Interviewer: What is the target, and where does the binder sit?

Designer: It is a Klebsiella LysR family transcriptional regulator, possibly just one domain. A nanobody covers a patch of helices and a connecting loop. All structures here, and all gains or losses in binding, are computed rather than measured.

Interviewer: The target sequence is: MELRQCRYFISVAKLGSISQAALELHIAQPALTRQMQKLEEDLRVTLFNRTGRGVQLTDAGSQFLVDAEILINNVTT

The starting nanobody is: EVQLVESGGGLVQPGGSLRLSCTTSTSIFSDLDMGWYRQAPGKQRELVASILVDGDADYADSMKGRFTISRDNARNTVFLEMNNLTTEDTAVYYCNAVDVLGPYGIEAYWGQGTQVTVSS

Predicted structure:
């Protein structure tokens, strides 16, 4: 797990949209999707529900969002 | 401050090729996500390609597999190879760098652009 993946995840979770997060991060949407899949593999948890279009967090995803924001804030402040 | 300088633009015939370069002297180049955008007259700036710090590269859906982005961290340089160009590729091409772990959050930097003109 890389710190930059936490920042990517926070953007996706906060905006509720991979496409909007890709715009904020200035990267192609497929690259962001692969980074989220890699993060889930590295953590061995499912962070996003597979319920169709858009972004919904699992319970694990919601817990990780809290942890990721704390981690990023402590490292970047 | 990250300063980006694009080069390699110019005039080319349809079906031709160009290689754009973007260089910087910053010591943090290997920590930056890099990309290329373009803006044609009267149109909005659009993403062409991005390449992450780990080399993971991708392209906007509107690209037809004719463009290749790459990076050389030893030379602090990102490239865009453009093949089989058409007049619709005429635009100013901008290099972009993003520090996603910057002290003030996500910080984006832009070059001044290099003109690409495809004309028959």
């Amino acid at each position: 797990m890389e710190l930059r993946q936490c920042r990517y995840f926070i953007s996706v979770a906060k905006l509720g949209s991979i496409s909007q997060a890709a715009l904020e991060l200035h990267i192609a949407q497929p690259a962001l999707t692969r980074q989220m899949q890699k993060l889930e593999e590295d953590l061995r948890v499912t962070l996003f529900n597979r319920t169709g279009r858009g972004v919904q967090l699992t319970d694990a995803g919601s817990q990780f969002l809290v942890d990721a924001e704390i981690l990023i804030n402590n490292v970047t402040t | 401050e990250v300063q980006l300088v694009e080069s390699g633009g110019g005039l080319v015939q349809p079906g031709g090729s160009l290689r754009l370069s973007c260089t910087t002297s910053t010591s943090i180049f290997s920590d930056l996500d890099m990309g290329w955008y373009r803006q044609a007259p009267g149109k909005q700036r659009e993403l062409v390609a991005s390449i992450l710090v780990d080399g993971d590269a991708d392209y906007a859906d509107s690209m037809k597999g004719r463009f290749t982005i790459s990076r050389d961290n030893a030379r602090n340089t990102v490239f865009l190879e453009m093949n089989n160009l058409t007049t619709e590729d005429t635009a100013v091409y901008y290099c972009n760098a993003v520090d996603v772990l910057g002290p003030y959050g996500i910080e984006a930097y832009w070059g001044q652009g290099t003109q690409v003109t495809v004309s028959s």

How do they meet?

Designer: Numbering each chain sequentially, the binder's CDR1 faces target R4 and Y8, CDR2 covers the stretch from target I27 to Q35, and CDR3 lies against target L3, R4, R7 and the region around H26. Each round mutates the parent, the best binder so far.

Interviewer: Would D31Y/D54E/A57N likely compromise the binder's hold?

Designer: Yes, it likely would. Y31 gains a backbone hydrogen bond to target R4, and E54 trades a hydrogen bond with target Q35 for a salt bridge to that arginine. Position 57 loses its backbone bond to target R34. The gains may not repay the losses, and the start remains the parent.

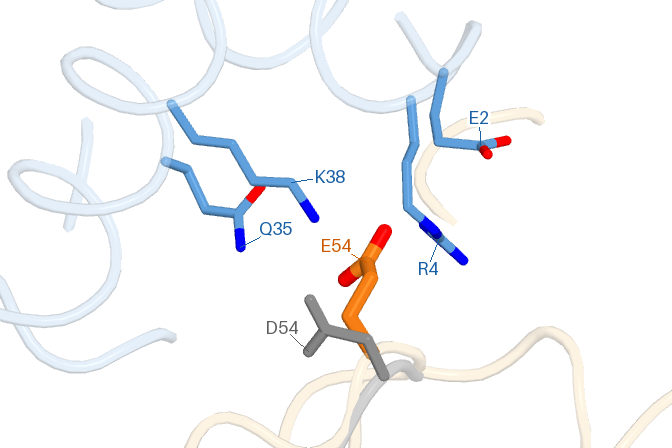
D54E beside target E2, R4, Q35 and K38, with the old side chain gray, the new one orange and target residues blue. In every panel, a dashed line is a polar contact in that particular model; the text follows the consensus of the predictions, so the two can differ.

Interviewer: How would S50Y/I106D change engagement?

Designer: It greatly weakens predicted engagement, leaving no reliable pose. In the parent, S50 fits against target I27 and hydrogen-bonds to the backbone of A28, while I106 rests on target R7, E24 and L25. Tyrosine may crowd the loop, and aspartate may suit a greasy contact poorly.

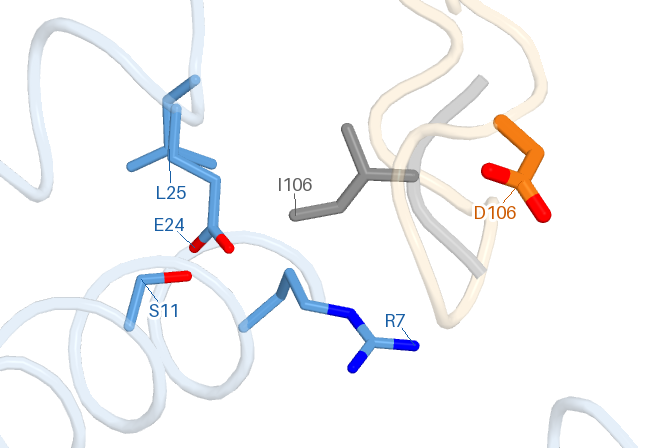
I106D laid onto the parent's pose, with target R7, S11, E24 and L25.

Interviewer: Does L101I/P103Y/I106P give the target a stronger partner?

Designer: No, a weaker one is predicted. I101 still meets target L3 and R4, and Y103 gains packing against target T76. P106 keeps target R7 and L25 but loses E24, and proline may also constrain CDR3 unfavorably.

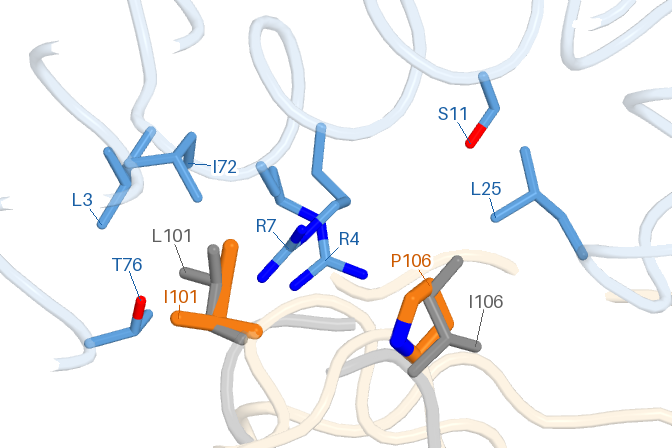
L101I and I106P among target L3, R4, R7, S11, L25, I72 and T76.

Interviewer: Would G102S/Y104H loosen the hold?

Designer: Unlikely; the hold is predicted to tighten, and this becomes the parent. G102 only grazes target T76, S102 grazes both R7 and T76, and neither residue at binder position 104 makes a steady contact. The contacts don't explain the gain.

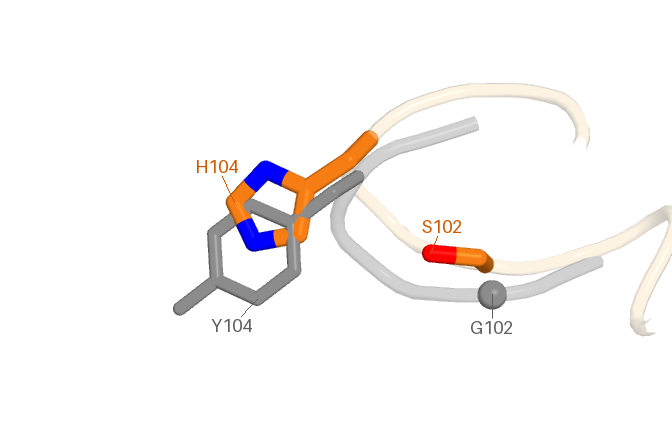
G102S and Y104H, with no target residue near enough to draw.

Interviewer: What does N96H do to engagement?

Designer: It weakens modelled engagement. N96 hardly reaches target H26, whereas histidine presses against it and forms a hydrogen bond. Fitting the larger ring may cost more than the new contact returns.

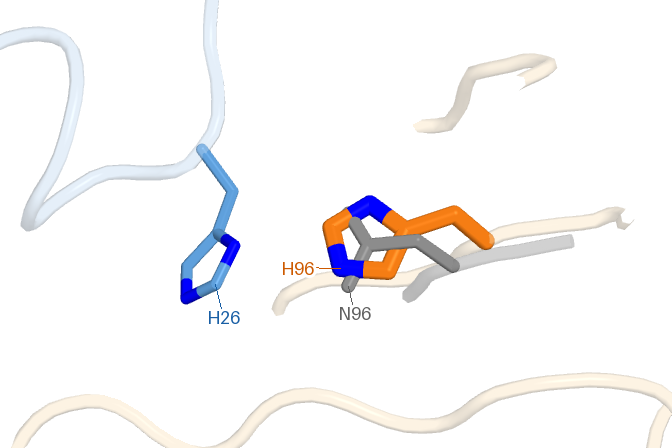
N96H beside target H26.

Interviewer: Could D33G/S50L/D56G make a stronger partner?

Designer: No, a far weaker one is predicted, with no dependable pose. The glycines remove D33's salt bridge to target R4 and hydrogen bond to Y8, plus D56's salt bridge to target R34. Leucine lacks the hydroxyl that S50 offers the backbone of target A28. These losses can't be weighed separately.

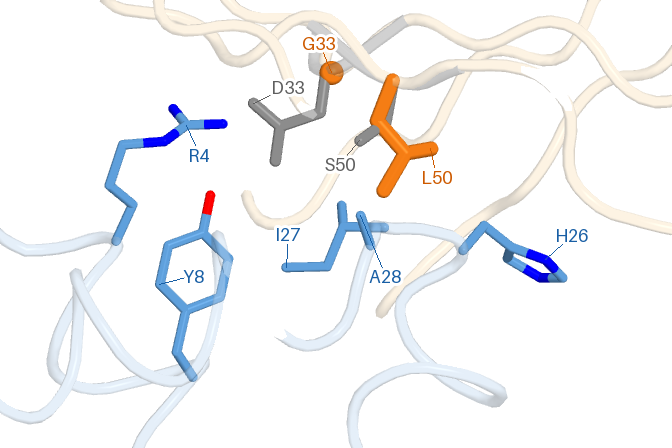
S50L and D33G laid onto the parent's pose, with target R4, Y8, H26, I27 and A28.

Interviewer: Is D54T/D56W/V98I likely to compromise the hold?

Designer: Yes, severely, by prediction, and no trustworthy pose emerges. The parent's D54 and D56 pair with target K38 and R34, and its V98 touches target H26. Removing both charges while adding bulk could be responsible.

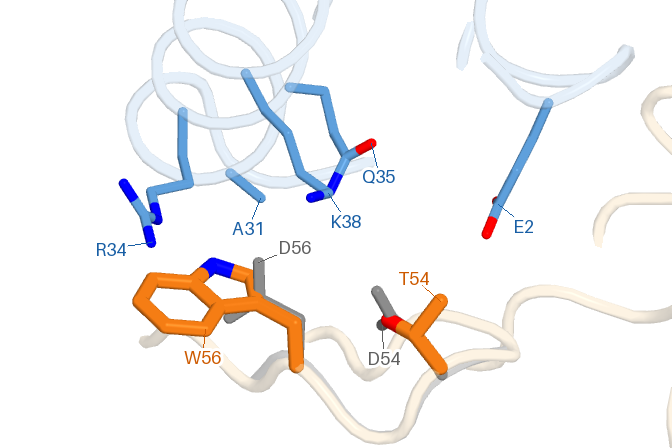
D56W and D54T near target E2, A31, R34, Q35 and K38.

Interviewer: How would L52F/A57D/L101I affect engagement?

Designer: Computed engagement falls sharply. F52 adds target Y8 and A31 to leucine's contacts with I27 and Q35, D57 makes a backbone hydrogen bond to target R34, and I101 retains target L3 and R4. Target R7 gains a bond to binder S102 but loses binder I106. More contacts need not mean a better fit.

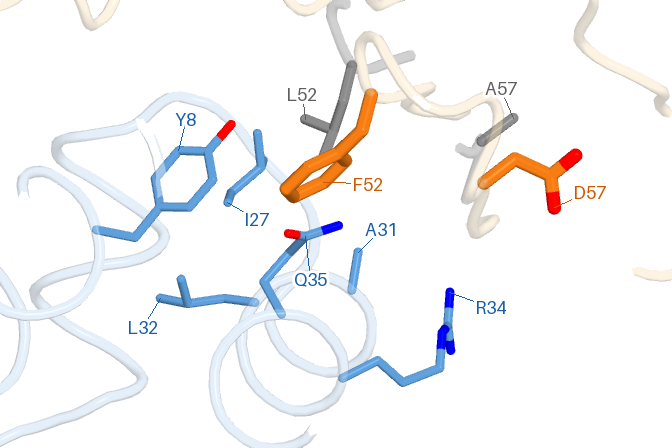
L52F and A57D with target Y8, I27, A31, L32, R34 and Q35.

Interviewer: Does L52F alone give a stronger partner?

Designer: No, a much weaker one is expected. The ring keeps target I27 and Q35 and reaches A31, as binder D58 now does too. This mutation could account for the previous round by itself, and suggests that the space suits leucine better than a broad, rigid ring.

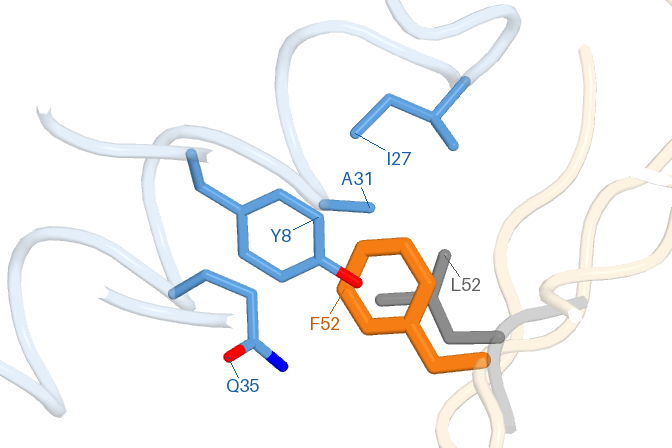
L52F with target Y8, I27, A31 and Q35.

Interviewer: Would D58S/L101Y compromise the hold?

Designer: Yes, the predicted hold weakens. S58 replaces a salt bridge to target R34 and packing on A28 with hydrogen bonds to R34 and the backbone of A31. Y101 keeps target L3 and R4, adds T76 and bonds to R4's backbone, while binder V100 shifts from target Y8 to R7. Neither mutation can be singled out.

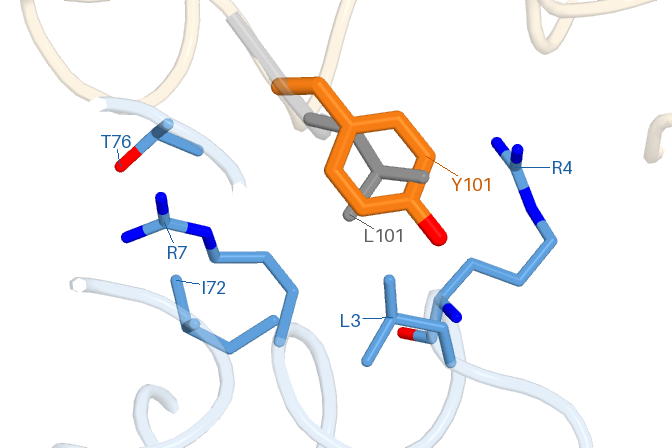
L101Y among target L3, R4, R7, I72 and T76.

Interviewer: How does V53D change engagement?

Designer: It leaves predicted engagement about the same, so the parent stays. Aspartate keeps valine's packing against target R4 and adds a salt bridge, but also sits near the negatively charged target E2. Attraction and repulsion may cancel.

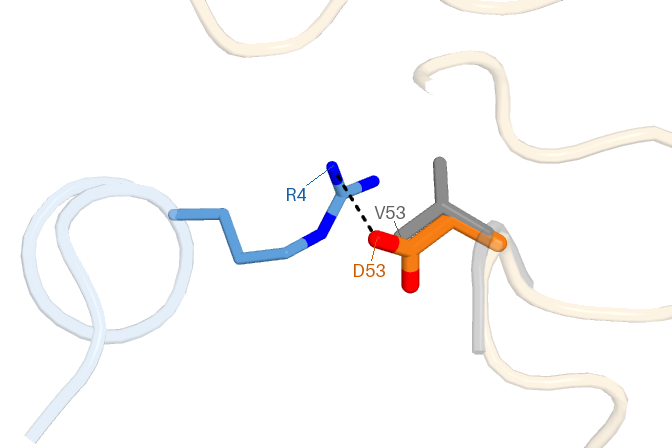
V53D beside target R4.

Interviewer: Is L52Y/G105A a stronger partner than the parent?

Designer: No, it is computed to be far weaker and has no convincing placement. Tyrosine puts another ring where L52 fits against target I27 and Q35, echoing L52F. Alanine could also restrict the loop where G105 skims target R7.

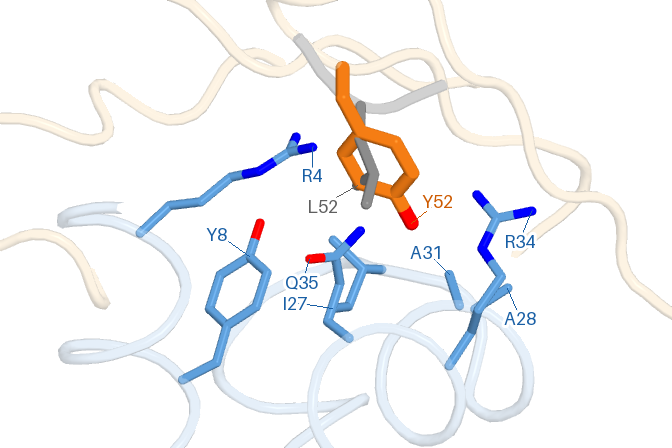
L52Y with target R4, Y8, I27, A28, A31, R34 and Q35.

Interviewer: Would L101S/A108S likely loosen the hold?

Designer: Yes, the modelled hold loosens greatly. L101 nestles against target L3 and R4, and A108 against target H26, but the serines only brush those residues. Lost nonpolar packing is a plausible cause, despite a new hydrogen bond from binder Y37 to the backbone of target H26.

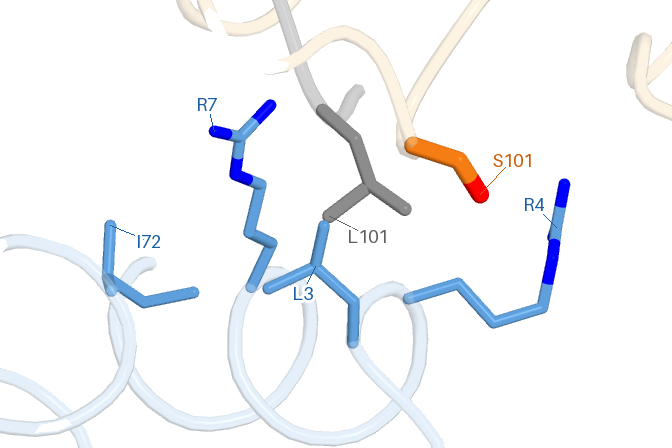
L101S with target L3, R4, R7 and I72.

Interviewer: How would A108N alter engagement?

Designer: It weakens predicted engagement. Asparagine still lies against target H26, and binder Y37 and W110 join it there, so the contacts offer no clear reason. A small nonpolar side chain may simply be easier to bury.

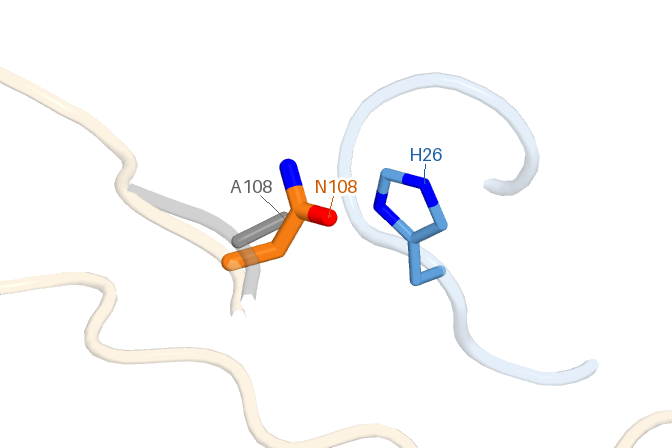
A108N beside target H26.

Interviewer: Does D33K give the target a stronger partner?

Designer: No, a far weaker one is predicted, without a credible pose. D33 pairs with target R4 and hydrogen-bonds to Y8. Lysine is longer and positive, so it probably repels the arginine and disturbs the bond to the tyrosine.

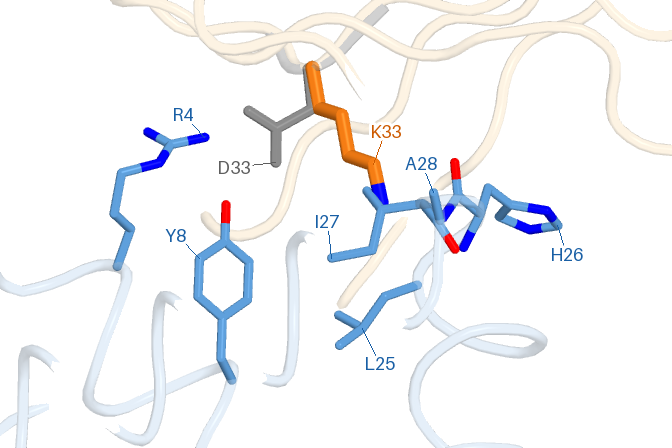
D33K laid onto the parent's pose, with target R4, Y8, L25, H26, I27 and A28.

Interviewer: Would L101Q compromise the hold?

Designer: Yes, a large loss is expected. Glutamine keeps target R4 but loses L3, while binder I106 and A108 lose their packing on target R7 and H26, respectively. With no other mutation present, this points to a need for a hydrophobic side chain at 101.

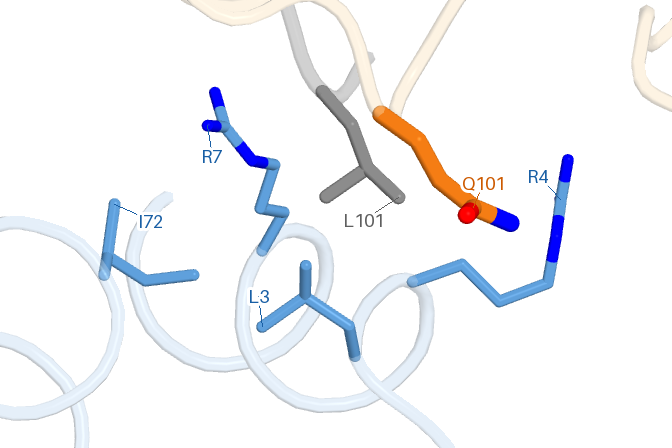
L101Q with target L3, R4, R7 and I72.

Interviewer: How would D31Y/D33E/N96A change engagement?

Designer: It greatly weakens computed engagement. E33 preserves the salt bridge to target R4 and the hydrogen bond to Y8, while Y31 and A96 give up only faint contacts with target R4 and H26. Glutamate's extra length might strain the fit, but the contacts don't explain so large a drop.

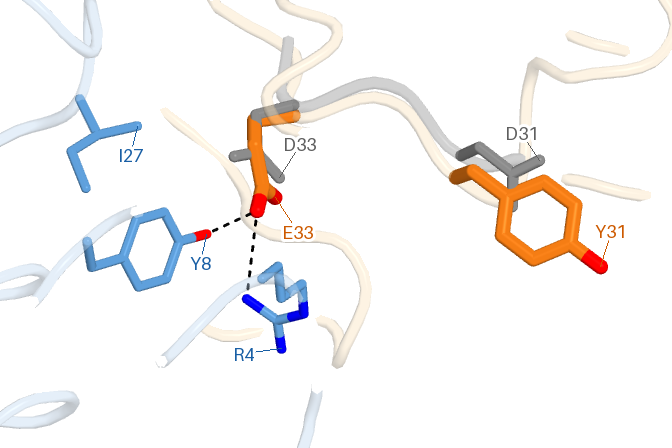
D33E and D31Y near target R4, Y8 and I27.

Interviewer: Could D56F make a stronger partner?

Designer: Yes, a stronger one is predicted, and it becomes the parent. The salt bridge to target R34 gives way to packing, plausibly because an aromatic ring lies well along arginine. Binder Y37 also gains contacts with target H26, and binder L47 with target I27, while binder D58 leaves target A28. The benefit may partly come from that resettling.

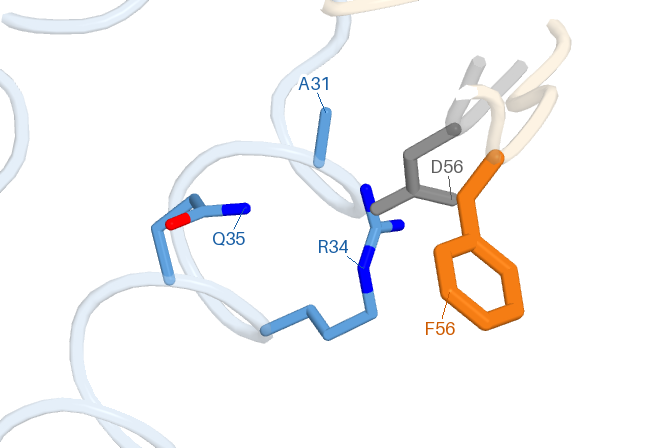
D56F with target A31, R34 and Q35.

Interviewer: Would D33N/F56D/D58A likely compromise the hold?

Designer: Unlikely; the predicted hold tightens, and these mutations are kept. N33 retains the hydrogen bond to target Y8, while binder D31 takes over the salt bridge to target R4. The restored D56 pairs with target R34, bonds to Q35 and touches A31. A58 gives up its own bridge to target R34 but still sits on P30 and A31. Each arginine may need only one acidic partner, though no mutation is isolated here.

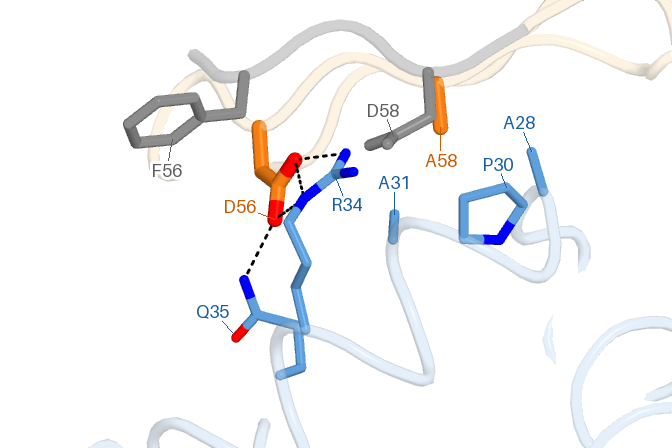
D58A and F56D with target A28, P30, A31, R34 and Q35.

Interviewer: Which design is best overall?

Designer: That one, which differs from the start by D33N/D58A/G102S/Y104H. It is predicted to bind far better, with a confidently modelled interface.

Its sequence is: EVQLVESGGGLVQPGGSLRLSCTTSTSIFSDLNMGWYRQAPGKQRELVASILVDGDAAYADSMKGRFTISRDNARNTVFLEMNNLTTEDTAVYYCNAVDVLSPHGIEAYWGQGTQVTVSS

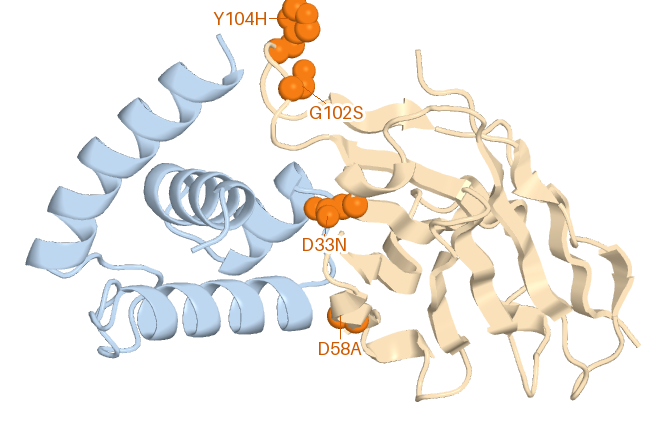
The whole final complex, with the target pale blue, the binder pale orange and side chains that differ from the start as orange spheres.

Interviewer: What does this target want from a binder?

Designer: The predictions favor leucine at binder 52, against target I27 and Q35, and at binder 101, against target L3 and R4. The best design also keeps hydrophobic V100 and I106 around target R7, and a small S50 bonding to the backbone of target A28, though those are not tested singly.

Around that core, they favor a short hydrogen-bonding side chain at 33 for target Y8, with an acid nearby for target R4. Target R34 accepts phenylalanine at binder 56 alongside D58, or aspartate alongside A58. Binder S102 and H104 are favored as a pair, for reasons unclear.

They argue against aromatic rings at 52, polar residues at 101, positive charge at 33, and the larger H96 or N108 beside target H26. An added contact alone is a poor guide to better predicted binding.